Q: Which surface of the target does this binder cover? The target is a bacterial acyl carrier protein, and the binder is an antibody Fv.

Target: MTKEEVLGKVVEILKKYSKADVAEDAIKMETTILDDLKVNSARLVDIVLDFEDTFDIEVEDDDADKVRTVGDGVELILAKI

Starting design: VH: QVQLQESGPGLVKPSETLSLTCTVSGFSVSYGFWHWVRQAPGKGLEWLGVIQGGESTLYNTPFTSRLTISVDTSKNQFSLKLSSVTAADTAVYYCARDGPSIAFHWGQGTLVTVSS VL: EIVLTQSPDFQSVTPKEKVTITCRASQSVINWLHWYQQKPDQSPKLLIKHASELVSGIPSRFSGSGSGTDFTLTINSLEAEDAATYYCQQYIQWPVTFGQGTKLEIK

Here is the predicted structure of the unmutated complex.
Amino acid sequence: MTKEEVLGKVVEILKKYSKADVAEDAIKMETTILDDLKVNSARLVDIVLDFEDTFDIEVEDDDADKVRTVGDGVELILAKI
Amino acid sequence: QVQLQESGPGLVKPSETLSLTCTVSGFSVSYGFWHWVRQAPGKGLEWLGVIQGGESTLYNTPFTSRLTISVDTSKNQFSLKLSSVTAADTAVYYCARDGPSIAFHWGQGTLVTVSS
Amino acid sequence: EIVLTQSPDFQSVTPKEKVTITCRASQSVINWLHWYQQKPDQSPKLLIKHASELVSGIPSRFSGSGSGTDFTLTINSLEAEDAATYYCQQYIQWPVTFGQGTKLEIK
């Protein structure tokens, strides 16, 4: 999968769990999980499970802890597919 | 194993700034969610705010004008500053960490008394 | 913000009895509800995570149940060392909130 294809799926997943009123096309690689998307660690658990299912990967807790931005999530997935 | 230890002055004068530091070991403060929670004597737990990745912060509504949470990555510490304190800010202050798989891992707490 | 209301506020209990503490959320938290025990001069200690998942090292006399808005912490055979204040906590959304606490004392 290309970076662009991974980003598209990641944005879709993040919108499902975000409490922020943000349009999908406004979500960028630099968009922050906490400040821009209002995602907490509980929602990160939901997001990680959805990542694992969508991309058929395993995500360790230590890897999930390093995700601060949308771009961090995309790079994590690219490293594991 | 992440370990957290609060430090700072135990006595602060009214109208001054309460300043506390949480020293973190076993995990980098640059990652995850780092919280401050307080407990007034004989009262319940009150969440103050959080910082993620040393940059993004979110504060509980009553504290948005007085609270600053920041990170010092070189010392692996995160800090709380609460300005314009009164006796109502007397409490045990806890730092805490959470991650995707766990609830809060708490520091030991430090009592801060606001008194003339 | 999600308000958590515990019941009772205080209970005097006899060792070996079954104790039930409830936590009601003002809106659904699904299963993102944790239970803590706090003894005097100590930090909170996690007992139950995700409504019903017993934390490793916690005695099996503790259990949690419920989902959505209504949650219960149960101590099936109270020990004297269980005298403490118990808090529920939600973390489904910001801000993080806690119940007001339930204090258990030994008769």
């Amino acid at each position: 999968m290309t970076k662009e294809e991974v980003l598209g799926k990641v944005v879709e997943i993040l919108k499902k769990y975000s409490k922020a009123d943000v349009a999908e096309d406004a979500i960028k690689m630099e968009t922050t999980i906490l400040d821009d998307l209002k995602v907490n660690s509980a929602r990160l658990v939901d997001i990680v499970l959805d990542f694992e299912d969508t991309f058929d990967i395993e995500v360790e807790d230590d890897d999930a802890d390093k995700v601060r931005t949308v771009g961090d999530g995309v790079e994590l997935i690219l490293a594991k597919i | 194993q992440v370990q957290l230890q609060e430090s700072g002055p135990g006595l602060v004068k009214p109208s001054e700034t309460l300043s506390l530091t949480c020293t973190v070991s076993g995990f980098s403060v640059s990652y995850g969610f780092w919280h401050w929670v307080r407990q007034a004597p004989g009262k319940g737990l009150e969440w103050l705010g959080v910082i993620q990745g040393g940059e993004s912060t979110l504060y509980n509504t009553p504290f948005t004008s007085r609270l600053t949470i920041s990170v010092d990555t070189s010392k692996n510490q995160f800090s709380l500053k609460l300005s314009s304190v009164t006796a109502a800010d007397t409490a045990v202050y806890y730092c805490a960490r959470d991650g995707p798989s766990i609830a809060f891992h708490w520091g030991q707490g430090t009592l801060v008394t606001v008194s003339s | 913000e999600i308000v958590l209301t515990q019941s009772p506020d205080f209970q005097s209990v006899t060792p070996k009895e079954k104790v039930t503490i409830t936590c009601r959320a003002s809106q659904s938290v699904i299963n993102w509800l944790h239970w803590y025990q706090q003894k005097p001069d100590q930090s909170p200690k996690l007992l139950i995570k995700h409504a019903s998942e017993l934390v490793s090292g916690i005695p099996s006399r503790f259990s949690g149940s419920g989902s959505g808005t209504d949650f219960t912490l149960t101590i099936n055979s109270l020990e004297a060392e269980d005298a403490a204040t118990y808090y529920c906590q939600q973390y489904i959304q910001w801000p993080v909130t806690f119940g007001q606490g339930t204090k258990l004392e030994i008769k």

A: It covers a patch of helices and loops around Leu34, the stretch from Lys38 to Val45, and Asp65 to Arg68. Binder residues carry VH or VL, numbered sequentially along each chain; the others are the target's. Every structure and outcome here reflects a computational model's view of the interface, not a measurement.

Q: Does the first trial, VL W94H, weaken the interaction?

A: Yes, it is predicted to. VL Trp94, in CDR-L3, rests against Leu34, Lys38 and Asn40. Histidine gives no reliable pose, but its smaller ring probably cannot span that surface.

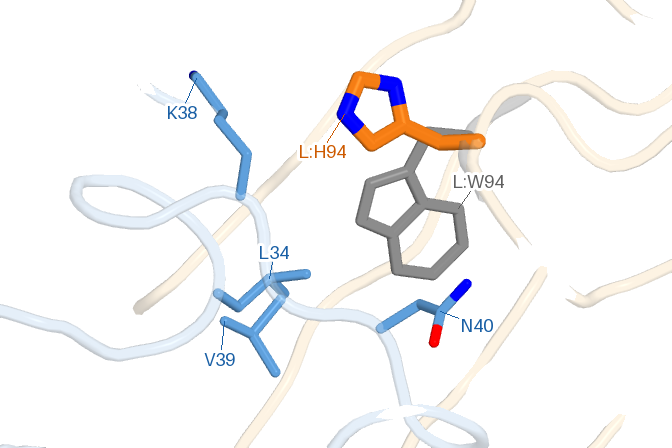
VL W94H, with the old side chain gray, the new one orange, and target Leu34, Lys38, Val39 and Asn40 blue. Dashes in these pictures mark polar contacts in a single prediction; the description keeps to bonds found in a majority of the models.

Q: What is the net effect of VH F33L?

A: A net loss in predicted binding. VH Phe33, in CDR-H1, lies against Leu34, Asn40 and Ser41. The leucine variant cannot be placed with confidence, so a need for the broad, flat ring is only an inference.

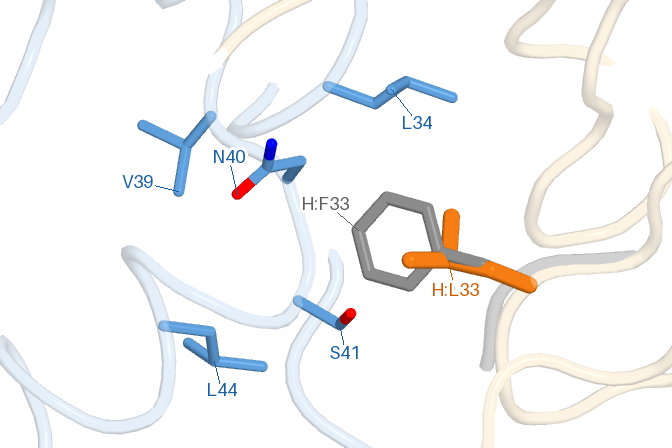
VH F33L near target Leu34, Asn40, Ser41 and Leu44.

Q: Judge VL Q93T: does binding drop?

A: No, it holds steady in the model. VL Gln93, in CDR-L3, only grazes Lys19, Asn40 and Arg43, and threonine grazes the first two. VL Trp94 gains a hydrogen bond to the Lys38 backbone, while VL Tyr91 loses its packing against Ser41. The starting design stays.

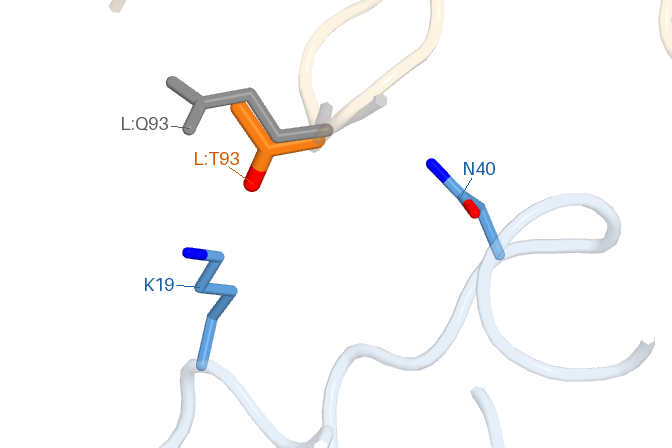
VL Q93T beside target Lys19 and Asn40.

Q: Is VH Q52E something I'd regret ordering?

A: Probably; predicted binding gets far worse. VH Gln52, in CDR-H2, contacts Leu34 and Arg68 and hydrogen-bonds to the backbones of Leu34 and Val67. Glutamate yields no trustworthy pose. It cannot donate a hydrogen bond to a backbone carbonyl, which may explain the loss.

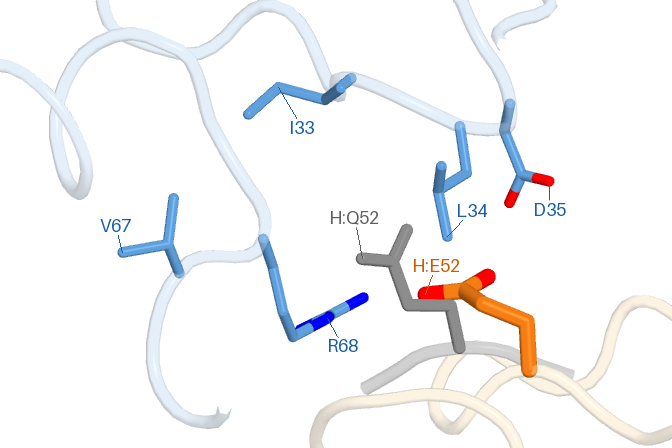
VH Q52E among target Ile33, Leu34, Val67 and Arg68.

Q: Summarise the consequence of VL Q93D.

A: Enhanced binding, as modelled. Where glutamine made only glancing contact, aspartate meets Lys19 and forms a salt bridge. The VL Trp94 bond to the Lys38 backbone also appears, but it brought no gain with threonine, so the charge pair is the likelier cause. The change is carried forward.

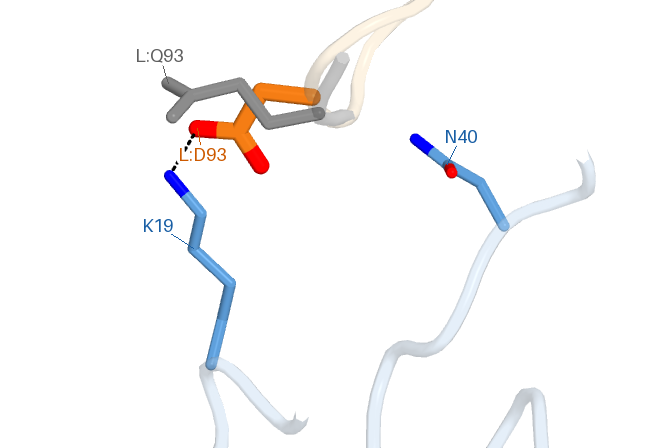
VL Q93D beside target Lys19 and Asn40.

Q: Does VH L58D weaken the interaction?

A: Yes, severely, by prediction. VH Leu58, in CDR-H2, is among the side chains surrounding Leu34. No dependable pose emerges for aspartate, but a charge against that hydrophobic residue would presumably shed water without finding a partner.

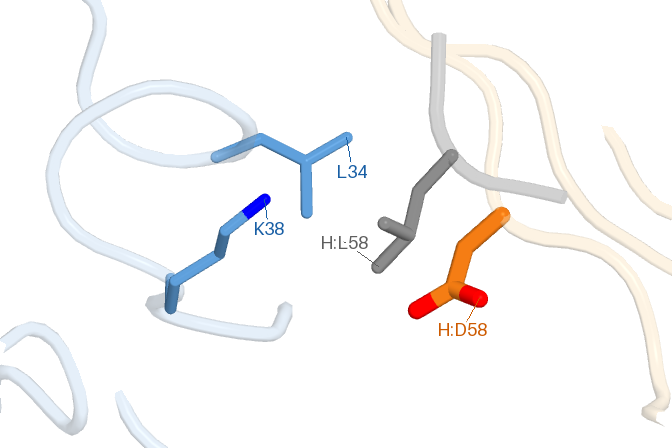
VH L58D near target Leu34 and Lys38.

Q: What is the net effect of adding VL Y91N to the best design so far?

A: A net gain in computed binding, so it is kept. VL Tyr91, in CDR-L3, bonds to Asn40 through its own backbone. Asparagine retains that and adds a hydrogen bond to Ser41, while VH Phe33 loses contact with Leu34. A compact polar group may suit Ser41 better, though tyrosine also bonds to it in the starting design.

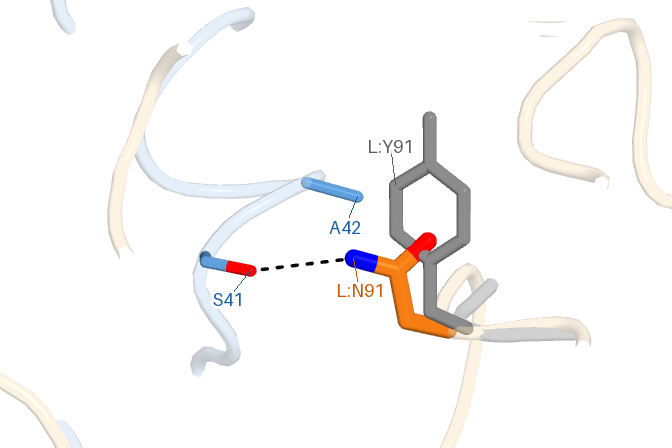
VL Y91N beside target Ser41 and Ala42.

Q: Judge VL D93Y: does binding drop?

A: Yes, it drops sharply in the prediction. Tyrosine still lies against Lys19, but the aspartate's salt bridge is gone. Touching the lysine seems to matter less than pairing with its charge.

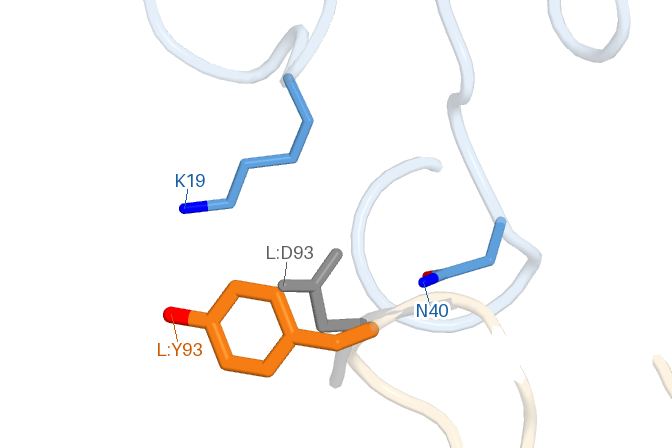
VL D93Y beside target Lys19 and Asn40.

Q: Would I regret ordering VH I51K?

A: Probably; binding is expected to get much worse. VH Ile51, in CDR-H2, hardly reaches Leu34, and the same goes for lysine. VH Gln52 even gains a hydrogen bond to the Leu34 backbone, so the contacts do not explain the loss.

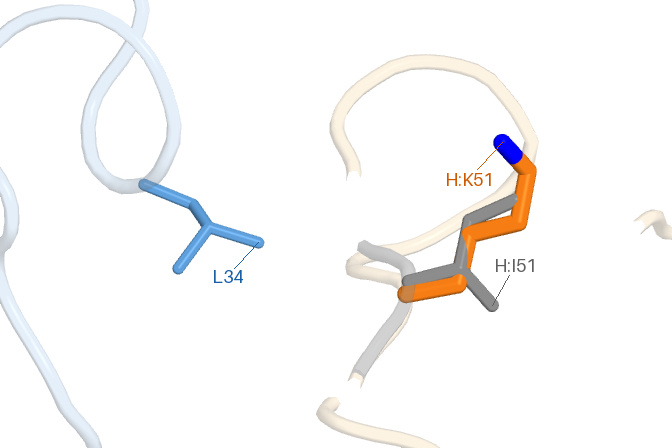
VH I51K near target Leu34.

Q: Summarise what VH I51L does.

A: Predicted binding is unaltered. Leucine, like isoleucine, only brushes Leu34, so the target probably sees little difference. Isoleucine stays.

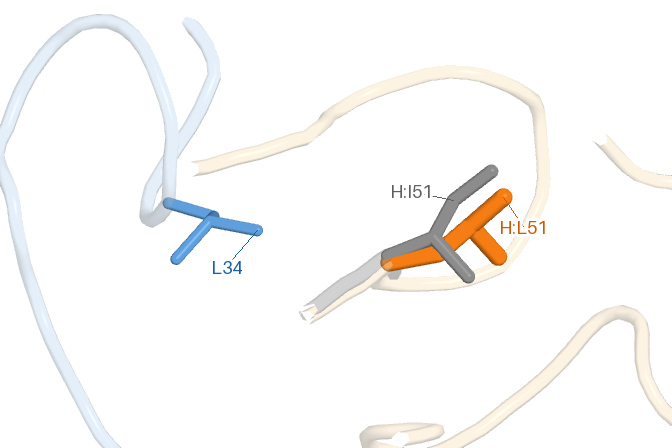
VH I51L near target Leu34.

Q: Does VH E55V weaken the interaction?

A: No, the modelled interaction is essentially unaffected. VH Glu55, in CDR-H2, forms a salt bridge with Arg68, whereas valine sits against Thr32 and Arg68. VH Tyr31 and the VH Ser30 backbone also engage Arg68, and VH Ser56 shifts from Leu34 to Thr32. These contacts may offset the lost bridge. The change is not kept.

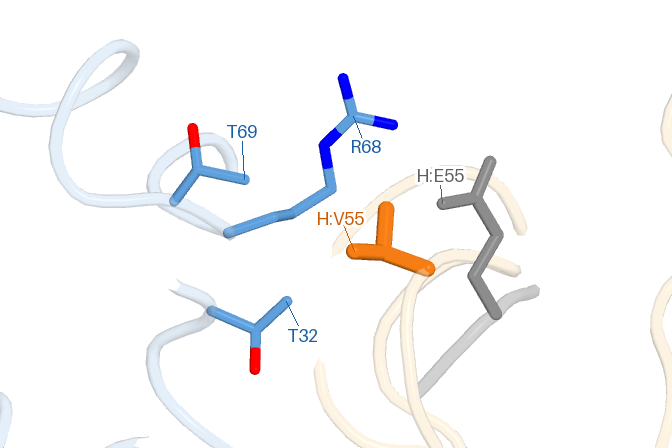
VH E55V among target Thr32, Arg68 and Thr69.

Q: What is the net effect of VL W94Q?

A: A large net loss in predicted binding. The tryptophan now covers Leu34, Lys38, Val39 and Asn40 and bonds to the Lys38 backbone; glutamine reaches only Asn40. VL Asn91 also loses its backbone bond to Asn40, and VL Asp93 its packing against Lys19, suggesting that the big ring helps seat the loop.

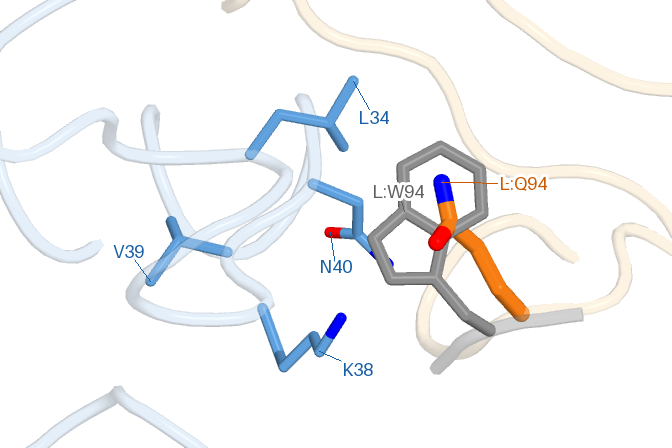
VL W94Q against target Leu34, Lys38, Val39 and Asn40.

Q: Judge VL W32Y: does binding drop?

A: Yes, in the model it drops. VL Trp32, in CDR-L1, covers Ala42 and Val45. Tyrosine keeps Ala42, trades Val45 for Arg43 and hydrogen-bonds to Asp46. Despite some new contacts elsewhere, the VL Ile92 backbone bond to Asn40 and the VL Asp93 salt bridge disappear. The larger ring probably suits this nonpolar helix face better.

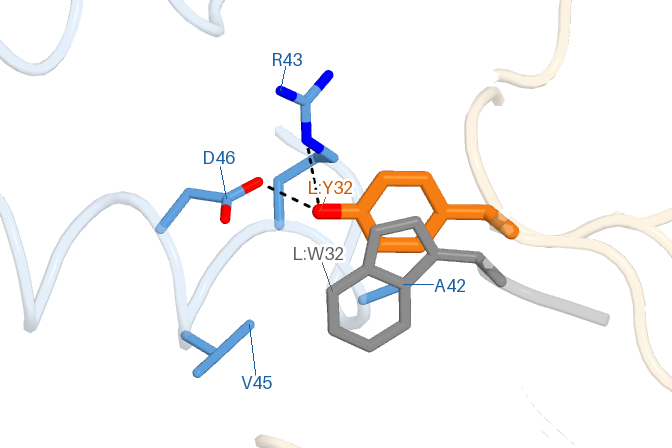
VL W32Y beside target Ala42, Arg43, Val45 and Asp46.

Q: Is VL I92N a change I'd regret?

A: No, it greatly improves predicted binding and is carried forward. VL Ile92, in CDR-L3, leans on Arg43 while its backbone bonds to Asn40 and Arg43. Asparagine preserves those bonds and adds a side-chain hydrogen bond to Arg43, plausibly a better match for arginine's polar tip. VH Phe33 regains Leu34, and VL Asp93 loses packing against Lys19 but keeps the salt bridge.

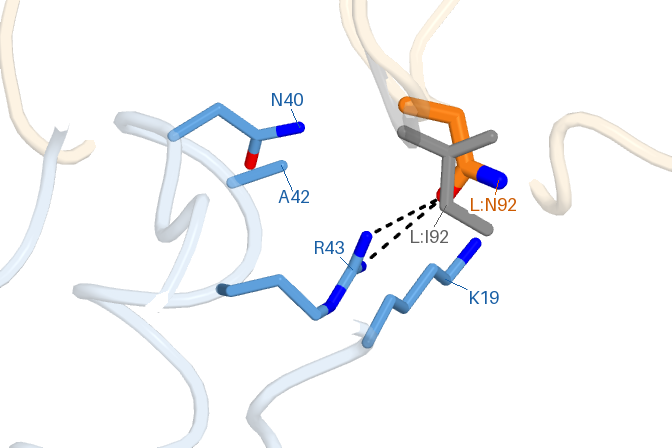
VL I92N among target Lys19, Asn40, Ala42 and Arg43.

Q: Summarise the consequence of VH I51E.

A: Unaltered binding, as computed, so isoleucine remains. Glutamate skims Leu34 just as lightly. Since leucine and glutamate are both tolerated, lysine's penalty is unlikely to reflect a simple need for a hydrophobic residue.

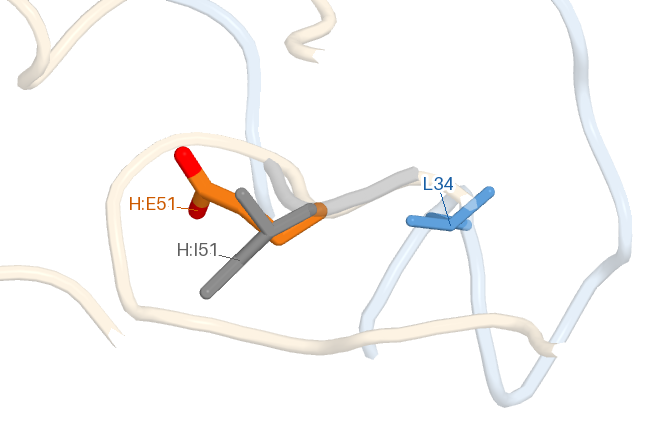
VH I51E near target Leu34.

Q: With VL Asn92 in place, does VL W32Y weaken the interaction?

A: Yes, and the predicted loss is now large. Tyrosine again keeps Ala42, bonds to Asp46 and gives up Val45, while VH Ser56 loses a bond to the Asp35 backbone. In both trials, the new polar contact appears a poor exchange for covering Val45.

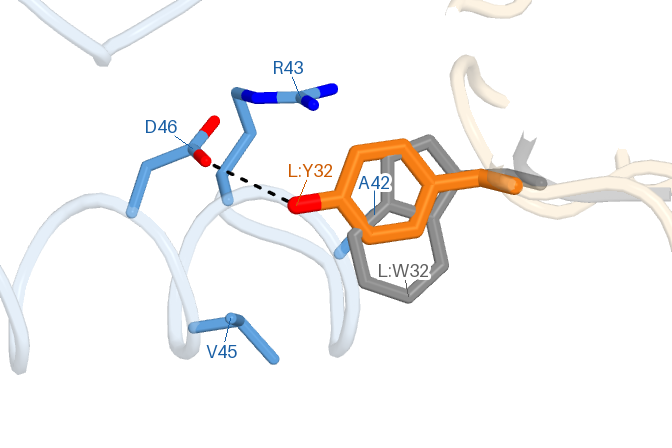
VL W32Y with target Ala42, Arg43, Val45 and Asp46.

Q: What is the net effect of VH S101I?

A: A net loss in modelled binding. VH Ser101, in CDR-H3, sits at the fringe of Val45 and Asp61. Isoleucine presses against Asp61, perhaps shielding its charge from water without offering a hydrogen bond.

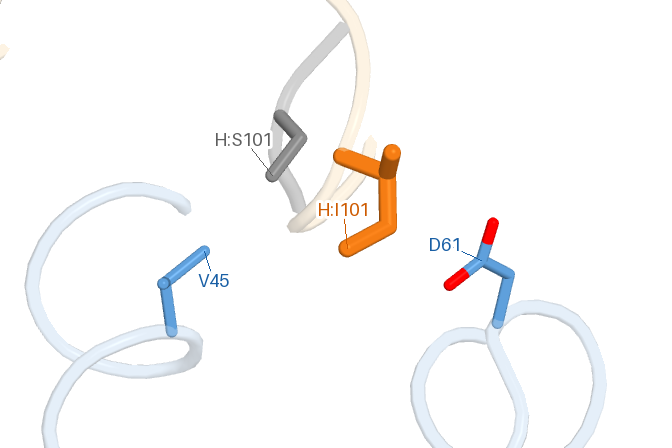
VH S101I near target Val45 and Asp61.

Q: Judge VL W94V: does binding drop?

A: Yes, predicted binding drops steeply. Valine touches only Asn40, giving up the tryptophan's hold on Leu34, Lys38 and Val39. VL Asn92 loses its backbone bond to Asn40, and new packing by VH Tyr31 and VH Phe33 does not compensate. Hydrophobicity apparently cannot replace the ring's reach and hydrogen bond.

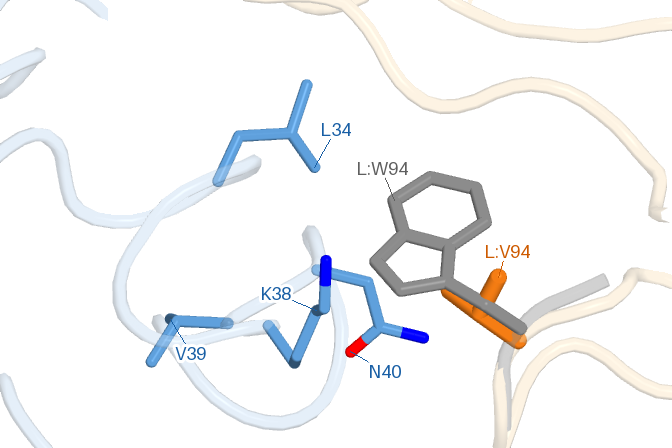
VL W94V against target Leu34, Lys38, Val39 and Asn40.

Q: Which design comes out best overall?

A: The one carrying VL Y91N/I92N/Q93D. It is predicted to bind far better than the start, with a confidently modelled interface.

Final design: VH: QVQLQESGPGLVKPSETLSLTCTVSGFSVSYGFWHWVRQAPGKGLEWLGVIQGGESTLYNTPFTSRLTISVDTSKNQFSLKLSSVTAADTAVYYCARDGPSIAFHWGQGTLVTVSS VL: EIVLTQSPDFQSVTPKEKVTITCRASQSVINWLHWYQQKPDQSPKLLIKHASELVSGIPSRFSGSGSGTDFTLTINSLEAEDAATYYCQQNNDWPVTFGQGTKLEIK

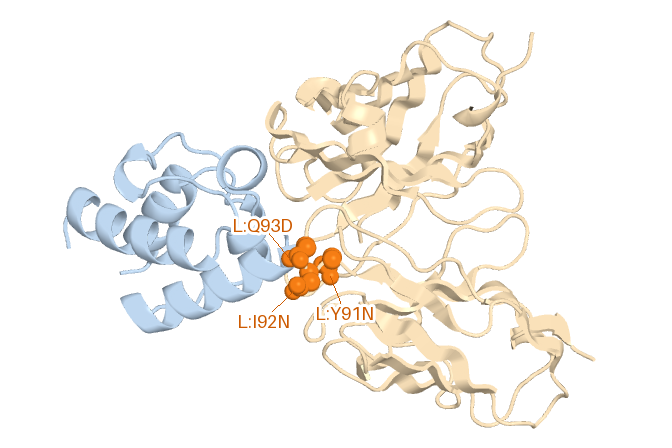
The whole final complex, with the target pale blue, the binder pale orange and the side chains of VL Y91N/I92N/Q93D as orange spheres.

Q: What does this target want from a binder?

A: The predictions favor short polar side chains in CDR-L3, each with a partner: VL Asn91 for Ser41, VL Asn92 for Arg43 and negatively charged VL Asp93 for Lys19. They also favor broad aromatic rings: VL Trp94 across Leu34 and Lys38 to Asn40, VL Trp32 over Ala42 and Val45, and VH Phe33 against Leu34, Asn40 and Ser41. Hydrophobic VH Leu58 belongs beside Leu34, and the neutral amide of VH Gln52 at the Val67 backbone. VH Arg97 pairs with Asp65 and VH Asp98 bonds to Ser41, though no trial tests either.

The predictions argue against shrinking those rings, putting acids in place of VH Gln52 or VH Leu58, replacing VH Ser101 with isoleucine, or replacing VH Ile51 with lysine. There is more freedom at VH Glu55, which tolerates valine, and VH Ile51 does accept leucine or glutamate.